# A nanobody against the phenylalanine loop of ribosome-binding factor A

A phenylalanine in a surface loop is the landmark of this site on ribosome-binding factor A from Oscillospiraceae. An aspartate lies two residues before it, and a helix runs alongside. All structures here come from models, and every binding effect is a prediction made by scoring them, with nothing measured.

Target sequence: MASTKIERLNEDIKRELISIVSQMKDPRLDCFLTIMRVETAPDLTNAKVHISVLEGDQACEDAIKALKKGQGFIRGELSKRLHIKRSPEFTFVKDEGAAYAQKINEILRNINKNDN

Starting nanobody: QVQLQESGGGLVQPGGSLRLSCAASGLTFSDASTGWFRQAPGKEREFVAMIYWSGGRIDYADSVKGRFTISRDNGKNTVYLQMDSLKPEDTAVYYCAARYIVRRGGRRRYIEYSWGQGTQVTVSS

The two are predicted to dock like this:
């Protein structure tokens, strides 16, 4: 039950972040950017956002810098859209491709602990 | 509704050349960032070349610089990829891709992405 609430929150944040980022005008975000997953801390204070940019690692690092610079805007928009008093502080990181796929497989195997 | 259609792929010997074309409907390429990605079997899709909307900036993957040239003909609404000095490692399905702004109810702007179906390029002796 508690893990289901966090999982729902992660999906809601991901959906809204995709929309919010698409409205940002920083040229470093003019790239093929995908938000791969969101991991919100249980106390809701922090969230890690995994980013993939198809143009490559340098473009991804530049996009991450743009997202970090825009964190105030992102958090403000997110609070409004999700009707929450305070958005988590976001840490944007590069998604690790194959390692992420392997981690997802491990998470799926471990879902047995939290029974759906 | 945006549709992208690639053409010009085929089989070519190492050192040969091909020219890929991407035609669009529902989209004006001068209003978009447009270019090419490729995917070899069992590998992730990788960047090849892009003409970016912002200032018309052009960028290439290091692996193709000096051999590939991207260009755009706005009159024909078509983007091209001239591929020279082809190598076996250039073998892949090549995808045309576009990043563009759309407006939906209430004049909000959104970024959307479109992909073509792909065209096979095979470089083999």
């Amino acid at each position: 039950m508690a893990s289901t609430k966090i999982e729902r929150l992660n999906e809601d944040i991901k959906r809204e972040l995709i929309s919010i980022v698409s409205q940002m005008k920083d040229p470093r975000l003019d790239c093929f950017l995908t938000i791969m997953r969101v991991e919100t801390a249980p106390d809701l204070t922090n969230a890690k956002v995994h980013i993939s940019v198809l143009e490559g690692d340098q473009a991804c690092e530049d996009a991450i810098k743009a997202l970090k610079k825009g964190q105030g805007f992102i958090r403000g928009e997110l609070s409004k859209r999700l009707h929450i008093k305070r958005s988590p502080e976001f840490t944007f990181v590069k998604d690790e491709g194959a390692a992420y796929a392997q981690k997802i497989n491990e998470i799926l195997r471990n879902i047995n602990k939290n029974d759906n | 509704q945006v549709q992208l259609q690639e053409s010009g792929g085929g089989l070519v010997q190492p050192g040969g050349s091909l020219r890929l074309s991407c035609a669009a409907s529902g989209l004006t390429f001068s209003d978009a960032s447009t270019g090419w990605f490729r995917q070899a079997p069992g590998k992730e899709r990788e960047f090849v070349a892009m003409i970016y909307w912002s200032g018309g900036r052009i960028d290439y993957a290091d692996s193709v610089k000096g051999r590939f040239t991207i260009s755009r003909d706005n009159g024909k609404n078509t983007v091209y990829l001239q591929m020279d000095s082809l190598k076996p490692e250039d073998t892949a399905v090549y995808y045309c891709a576009a990043r563009y702004i759309v407006r939906r109810g209430g004049r909000r702007r959104y970024i959307e992405y479109s992909w073509g179906q792909g065209t096979q390029v095979t470089v083999s002796s």

Numbering is sequential along each chain and follows no antibody scheme. At the start, the target's Phe32 is surrounded by the binder's Phe37, Met50, Ala97, Arg99, Tyr113 and Trp115, while the target's Asp30 meets the binder's Ser33, Tyr52 and Arg99. All substitutions are in the binder, and each design is built on, and compared with, the running best.

## CDR3, from the helix to the loop

R109P is predicted to be tolerated, scoring about the same as the start. Arg109 only brushes the target's Ser22, Gln23 and Lys25, and proline only brushes Gln23. There seems to be little to lose or gain in this pose, and the starting design remains the running best.

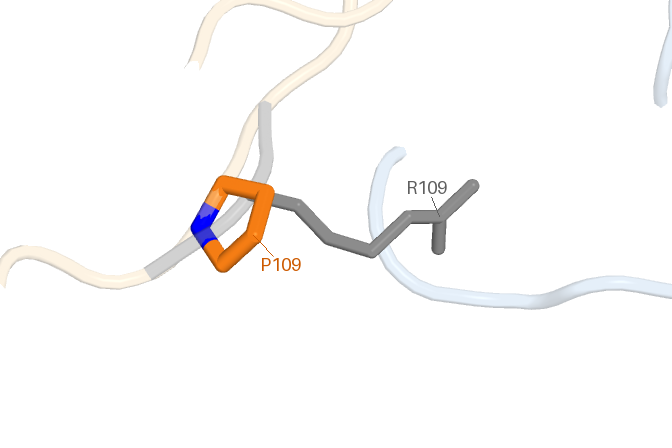
R109P, with the old side chain in gray and the new one in orange; target residues, blue in the close-ups, are too far away to be drawn here. Only one of the repeated predictions is pictured each time, with dashes for its possible hydrogen bonds; only those that persist from model to model count as bonds in the text.

With A97L, R99Y and I111V together, computed binding goes down. Ala97 lies against the target's Phe32 and Ile111 against Ser22. Arg99 forms a salt bridge with Asp30, hydrogen-bonds to the backbone of Leu29 and Cys31, and rests on Asp30, Cys31 and Phe32. The variant cannot be placed reliably, so its contacts are unknown. Tyrosine cannot form that salt bridge and leucine may crowd Phe32, but the blame cannot be assigned to any one substitution.

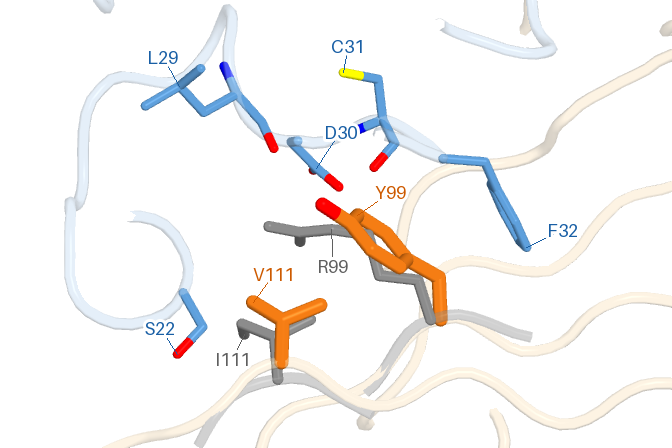
R99Y and I111V overlaid on the earlier pose, with the target's Ser22 and Leu29 to Phe32.

## Around Asp30

S33N is predicted to impair binding. Ser33, in CDR1, hydrogen-bonds to the target's Asp30, and the asparagine variant has no dependable pose. Asparagine can also donate a hydrogen bond, so the likely difficulty is fitting a longer group where a small hydroxyl already reaches.

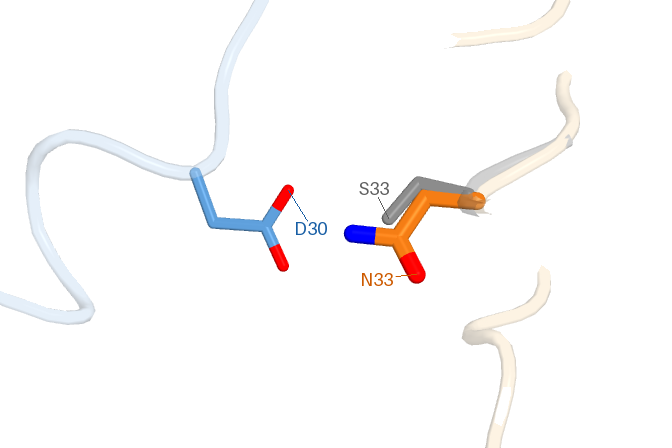
S33N overlaid on the earlier pose, beside the target's Asp30.

Y52T is predicted to bind worse. Tyr52, in CDR2, leans on the target's Asp30 and hydrogen-bonds to Glu55. The model is unsure how the variant sits, but threonine, though it keeps a hydroxyl, is probably too short to span the two acidic residues.

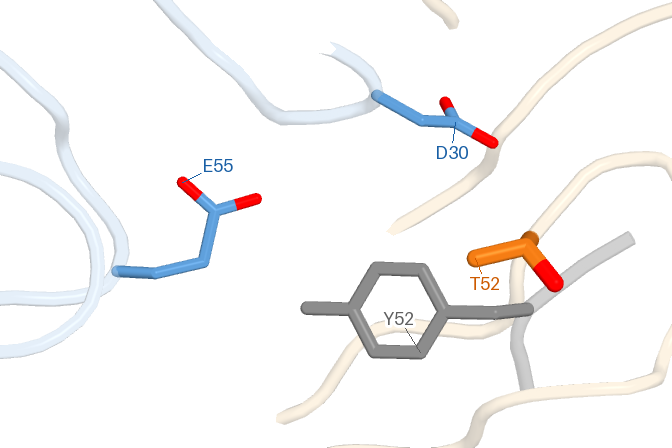
Y52T with the target's Asp30 and Glu55.

## Beside Phe32

A98Q is inferior by the score. Ala98, at the base of CDR3, only grazes the target's Phe32, and no trustworthy pose emerges with glutamine. So faint a contact does not explain the loss; a larger side chain may disturb how the binder's own loop sits.

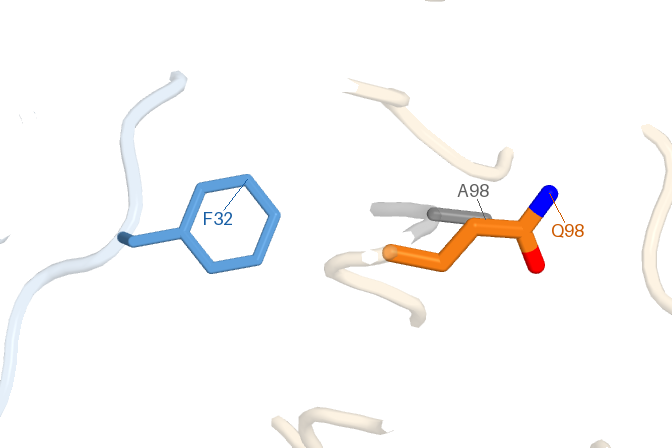
A98Q near the target's Phe32.

Y113E is predicted to be damaging. Tyr113, late in CDR3, sets its ring against the target's Phe32. The variant's placement is uncertain, but a flexible, charged side chain is plausibly a poor partner for a nonpolar ring.

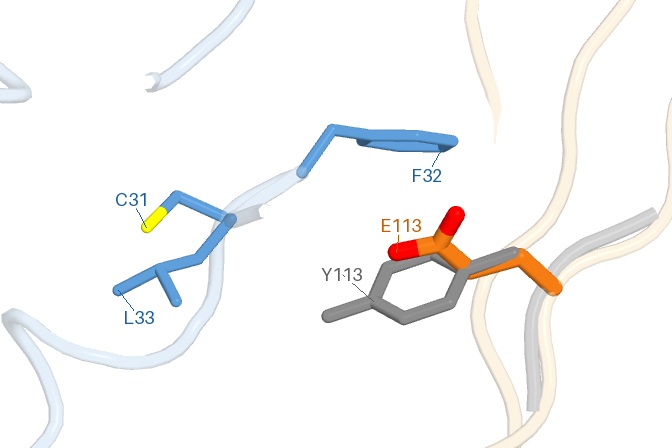
Y113E overlaid on the earlier pose, with the target's Cys31, Phe32 and Leu33.

## CDR2 and accompanying positions

W53F is predicted to improve binding. Trp53 makes only glancing contact with the target's Asp30, whereas Phe53 hydrogen-bonds to it through the binder's backbone. A phenyl ring cannot make that bond itself, so the smaller side chain probably lets the main chain settle closer. This design becomes the running best.

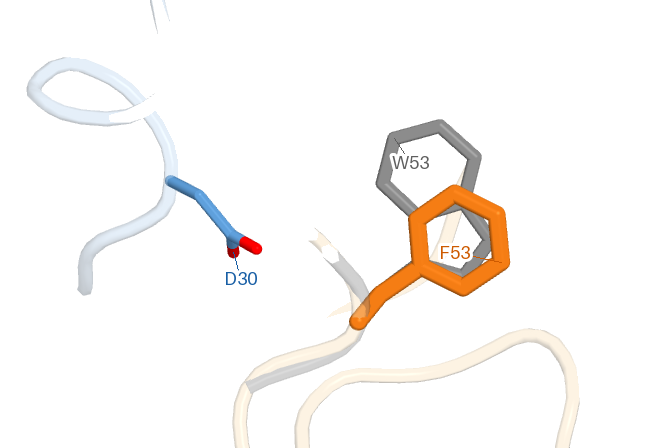
W53F beside the target's Asp30, with the old binder overlaid on the new pose.

F29L, S54Y and R109P together are predicted to bind better. Binder position 29, in CDR1, has no consistent target contact either way. Tyr54 keeps the packing against Pro27 and Asp30 and the backbone hydrogen bond to Asp30, but gives up the serine's side-chain bond. In the running best, Arg109 touches Gln23 and bonds through its backbone to Ser22; with proline, the backbone bonds to both Ser19 and Ser22. Meanwhile the binder's Arg57 loses its hydrogen bonds to the backbone of Pro27 and Asp30.

Tyrosine may cover Pro27 more fully, and proline may stiffen CDR3 against the helix. Neither is isolated here, and R109P alone is neutral in the starting design. All three substitutions carry forward in the new running best.

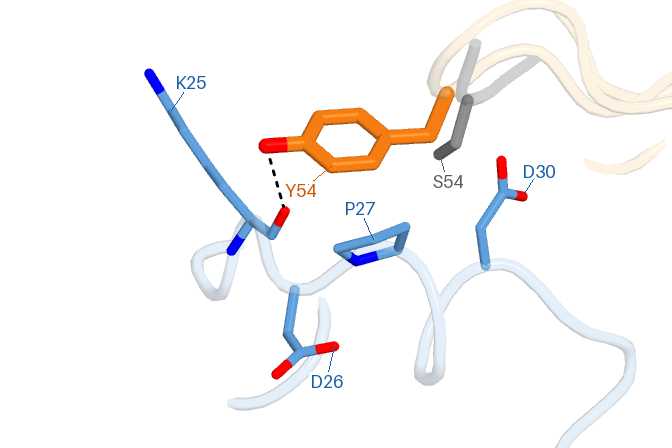
S54Y with the target's Lys25, Asp26, Pro27 and Asp30.

The combination of Y52N, A98M and I101H is predicted to bind far worse. Tyr52 now lies against both Asp30 and Glu55 and still hydrogen-bonds to Glu55, while Ala98 and Ile101 only skim Phe32 and Ser22, respectively. The variant has no credible pose. Shortening residue 52 and enlarging residue 98 both echo earlier losses, but their shares cannot be separated from each other or from I101H.

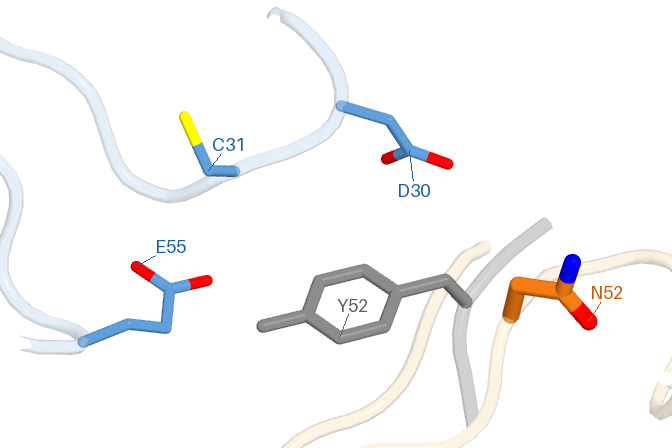
Y52N overlaid on the earlier pose, with the target's Asp30, Cys31 and Glu55.

## The binder's arginines

Computed binding goes down sharply with R99K, R108P and P109T. Lys99 preserves most of what arginine does, including the Asp30 salt bridge and the bonds to the Leu29 and Cys31 backbone, though it no longer packs against Asp30. More changes along the helix. Arg108 has a salt bridge with the target's Glu16 and lies against Arg81 despite their like charges, whereas Pro108 merely grazes Gln23. Thr109 loses the backbone bonds to Ser19 and Ser22, leaving a faint touch on Ser19. This suggests a loosened hold on the helix, but it does not clear lysine of a part in the loss.

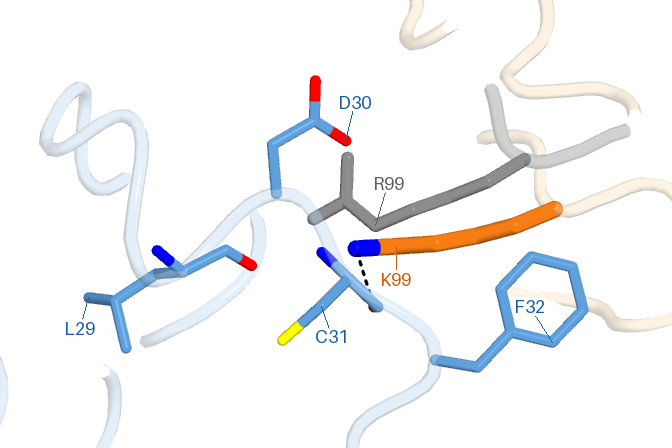
R99K with the target's Leu29, Asp30, Cys31 and Phe32.

R57E is predicted to impair binding severely. By now Arg57, in CDR2, is only in light contact with the target's Pro27 and Asp30, and the glutamate variant cannot be positioned with confidence. Charge is the likeliest explanation: the substitution puts a negative group near Asp30, and electrostatics can act without close packing.

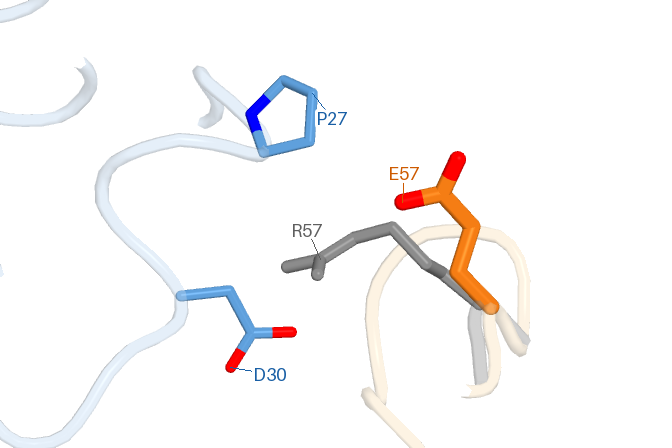
R57E overlaid on the earlier pose, with the target's Pro27 and Asp30.

R99Q is far inferior by the score. Here Arg99 is changed alone, putting at stake its salt bridge, its bonds to the target backbone and its packing from Asp30 to Phe32. No reliable pose results. Glutamine can donate hydrogen bonds but is shorter and neutral, so this position probably needs both reach and positive charge.

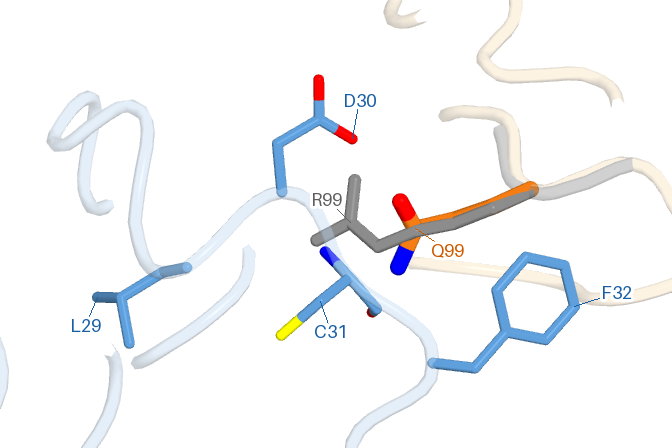
R99Q overlaid on the earlier pose, with the target's Leu29 to Phe32.

## The rim of the loop and the helix

Y113N is predicted to bind worse. In the running best, Tyr113 lies against the target's Phe32 and also hydrogen-bonds to the backbone of Leu33. Asparagine stays in contact with Phe32 but loses the bond, and its small amide presumably covers the ring less well.

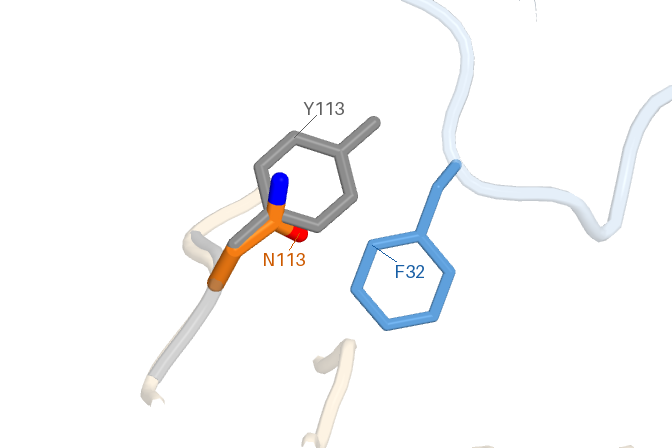
Y113N beside the target's Phe32, with the old binder overlaid on the new pose.

S33T, Y54S and P109R together are predicted to be highly damaging. Ser33 bonds to the target's Asp30, Tyr54 contacts Pro27 and Asp30, and the backbone of Pro109 bonds to Ser19 and Ser22. How the variant would sit is unresolved. Two of these substitutions undo part of an earlier gain, and threonine adds a methyl group where asparagine is already unfavorable, so any of the three could contribute.

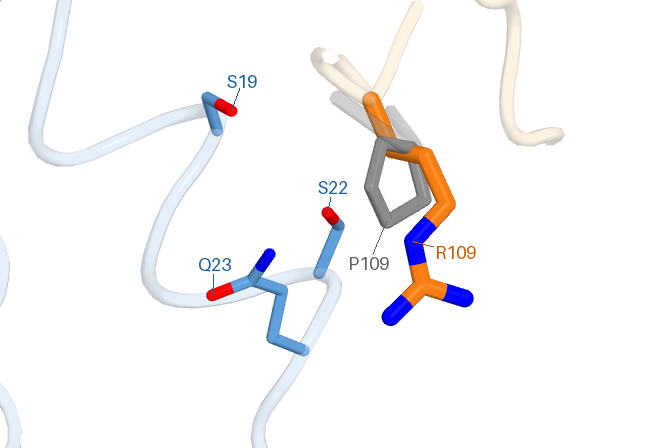
P109R with the target's Ser19, Ser22 and Gln23.

Y113H is predicted to be advantageous. Histidine keeps the contact with the target's Phe32 and drops the bond to the Leu33 backbone, while the binder's Ile101 comes to rest against Ser22. Asparagine loses the same bond and fares worse, so that bond alone cannot decide the outcome. Tyrosine, glutamate, asparagine and histidine together suggest that an aromatic ring matters, and that a compact one may let CDR3 seat more closely. This design becomes the running best.

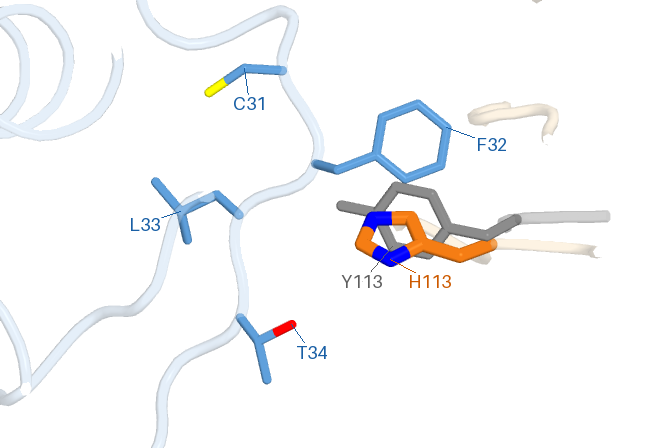
Y113H with the target's Cys31, Phe32, Leu33 and Thr34.

## What this target wants

The best design overall carries F29L, W53F, S54Y, R109P and Y113H. It is predicted to bind far better than the start, with an interface modelled at moderate confidence.

Final nanobody: QVQLQESGGGLVQPGGSLRLSCAASGLTLSDASTGWFRQAPGKEREFVAMIYFYGGRIDYADSVKGRFTISRDNGKNTVYLQMDSLKPEDTAVYYCAARYIVRRGGRRPYIEHSWGQGTQVTVSS

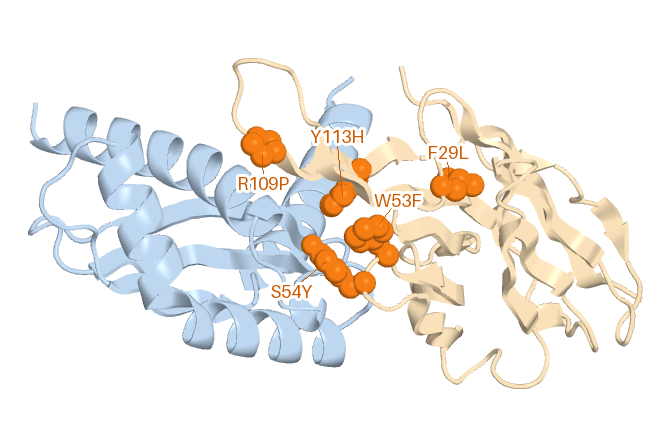
The final complex, with the target in pale blue, the binder in pale orange and the side chains that differ from the start as orange spheres.

The predictions favor a mostly nonpolar cradle for the target's Phe32, with a ring at binder position 113, histidine being the best tried. The binder's Phe37, Met50, Ala97 and Trp115 also line this cradle, though none is tested alone.

Around the target's Asp30, they favor a long, positive side chain at 99, with arginine the best supported, a small serine at 33, and tyrosine at 52 reaching to Glu55. Phenylalanine is preferred to tryptophan at 53, where the backbone joins in bonding to Asp30. Tyr54 and Pro109 have support only as part of a group. Along the helix, the modelled hold comes from Arg108 pairing with the target's Glu16, the backbone of Pro109 bonding to Ser19 and Ser22, and packing by Ile101 and Ile111.

The changes to avoid, by these predictions, are a negative charge at binder position 57 or 113, a neutral residue at 99, a shorter side chain at 52, and extra bulk at 33 or 98.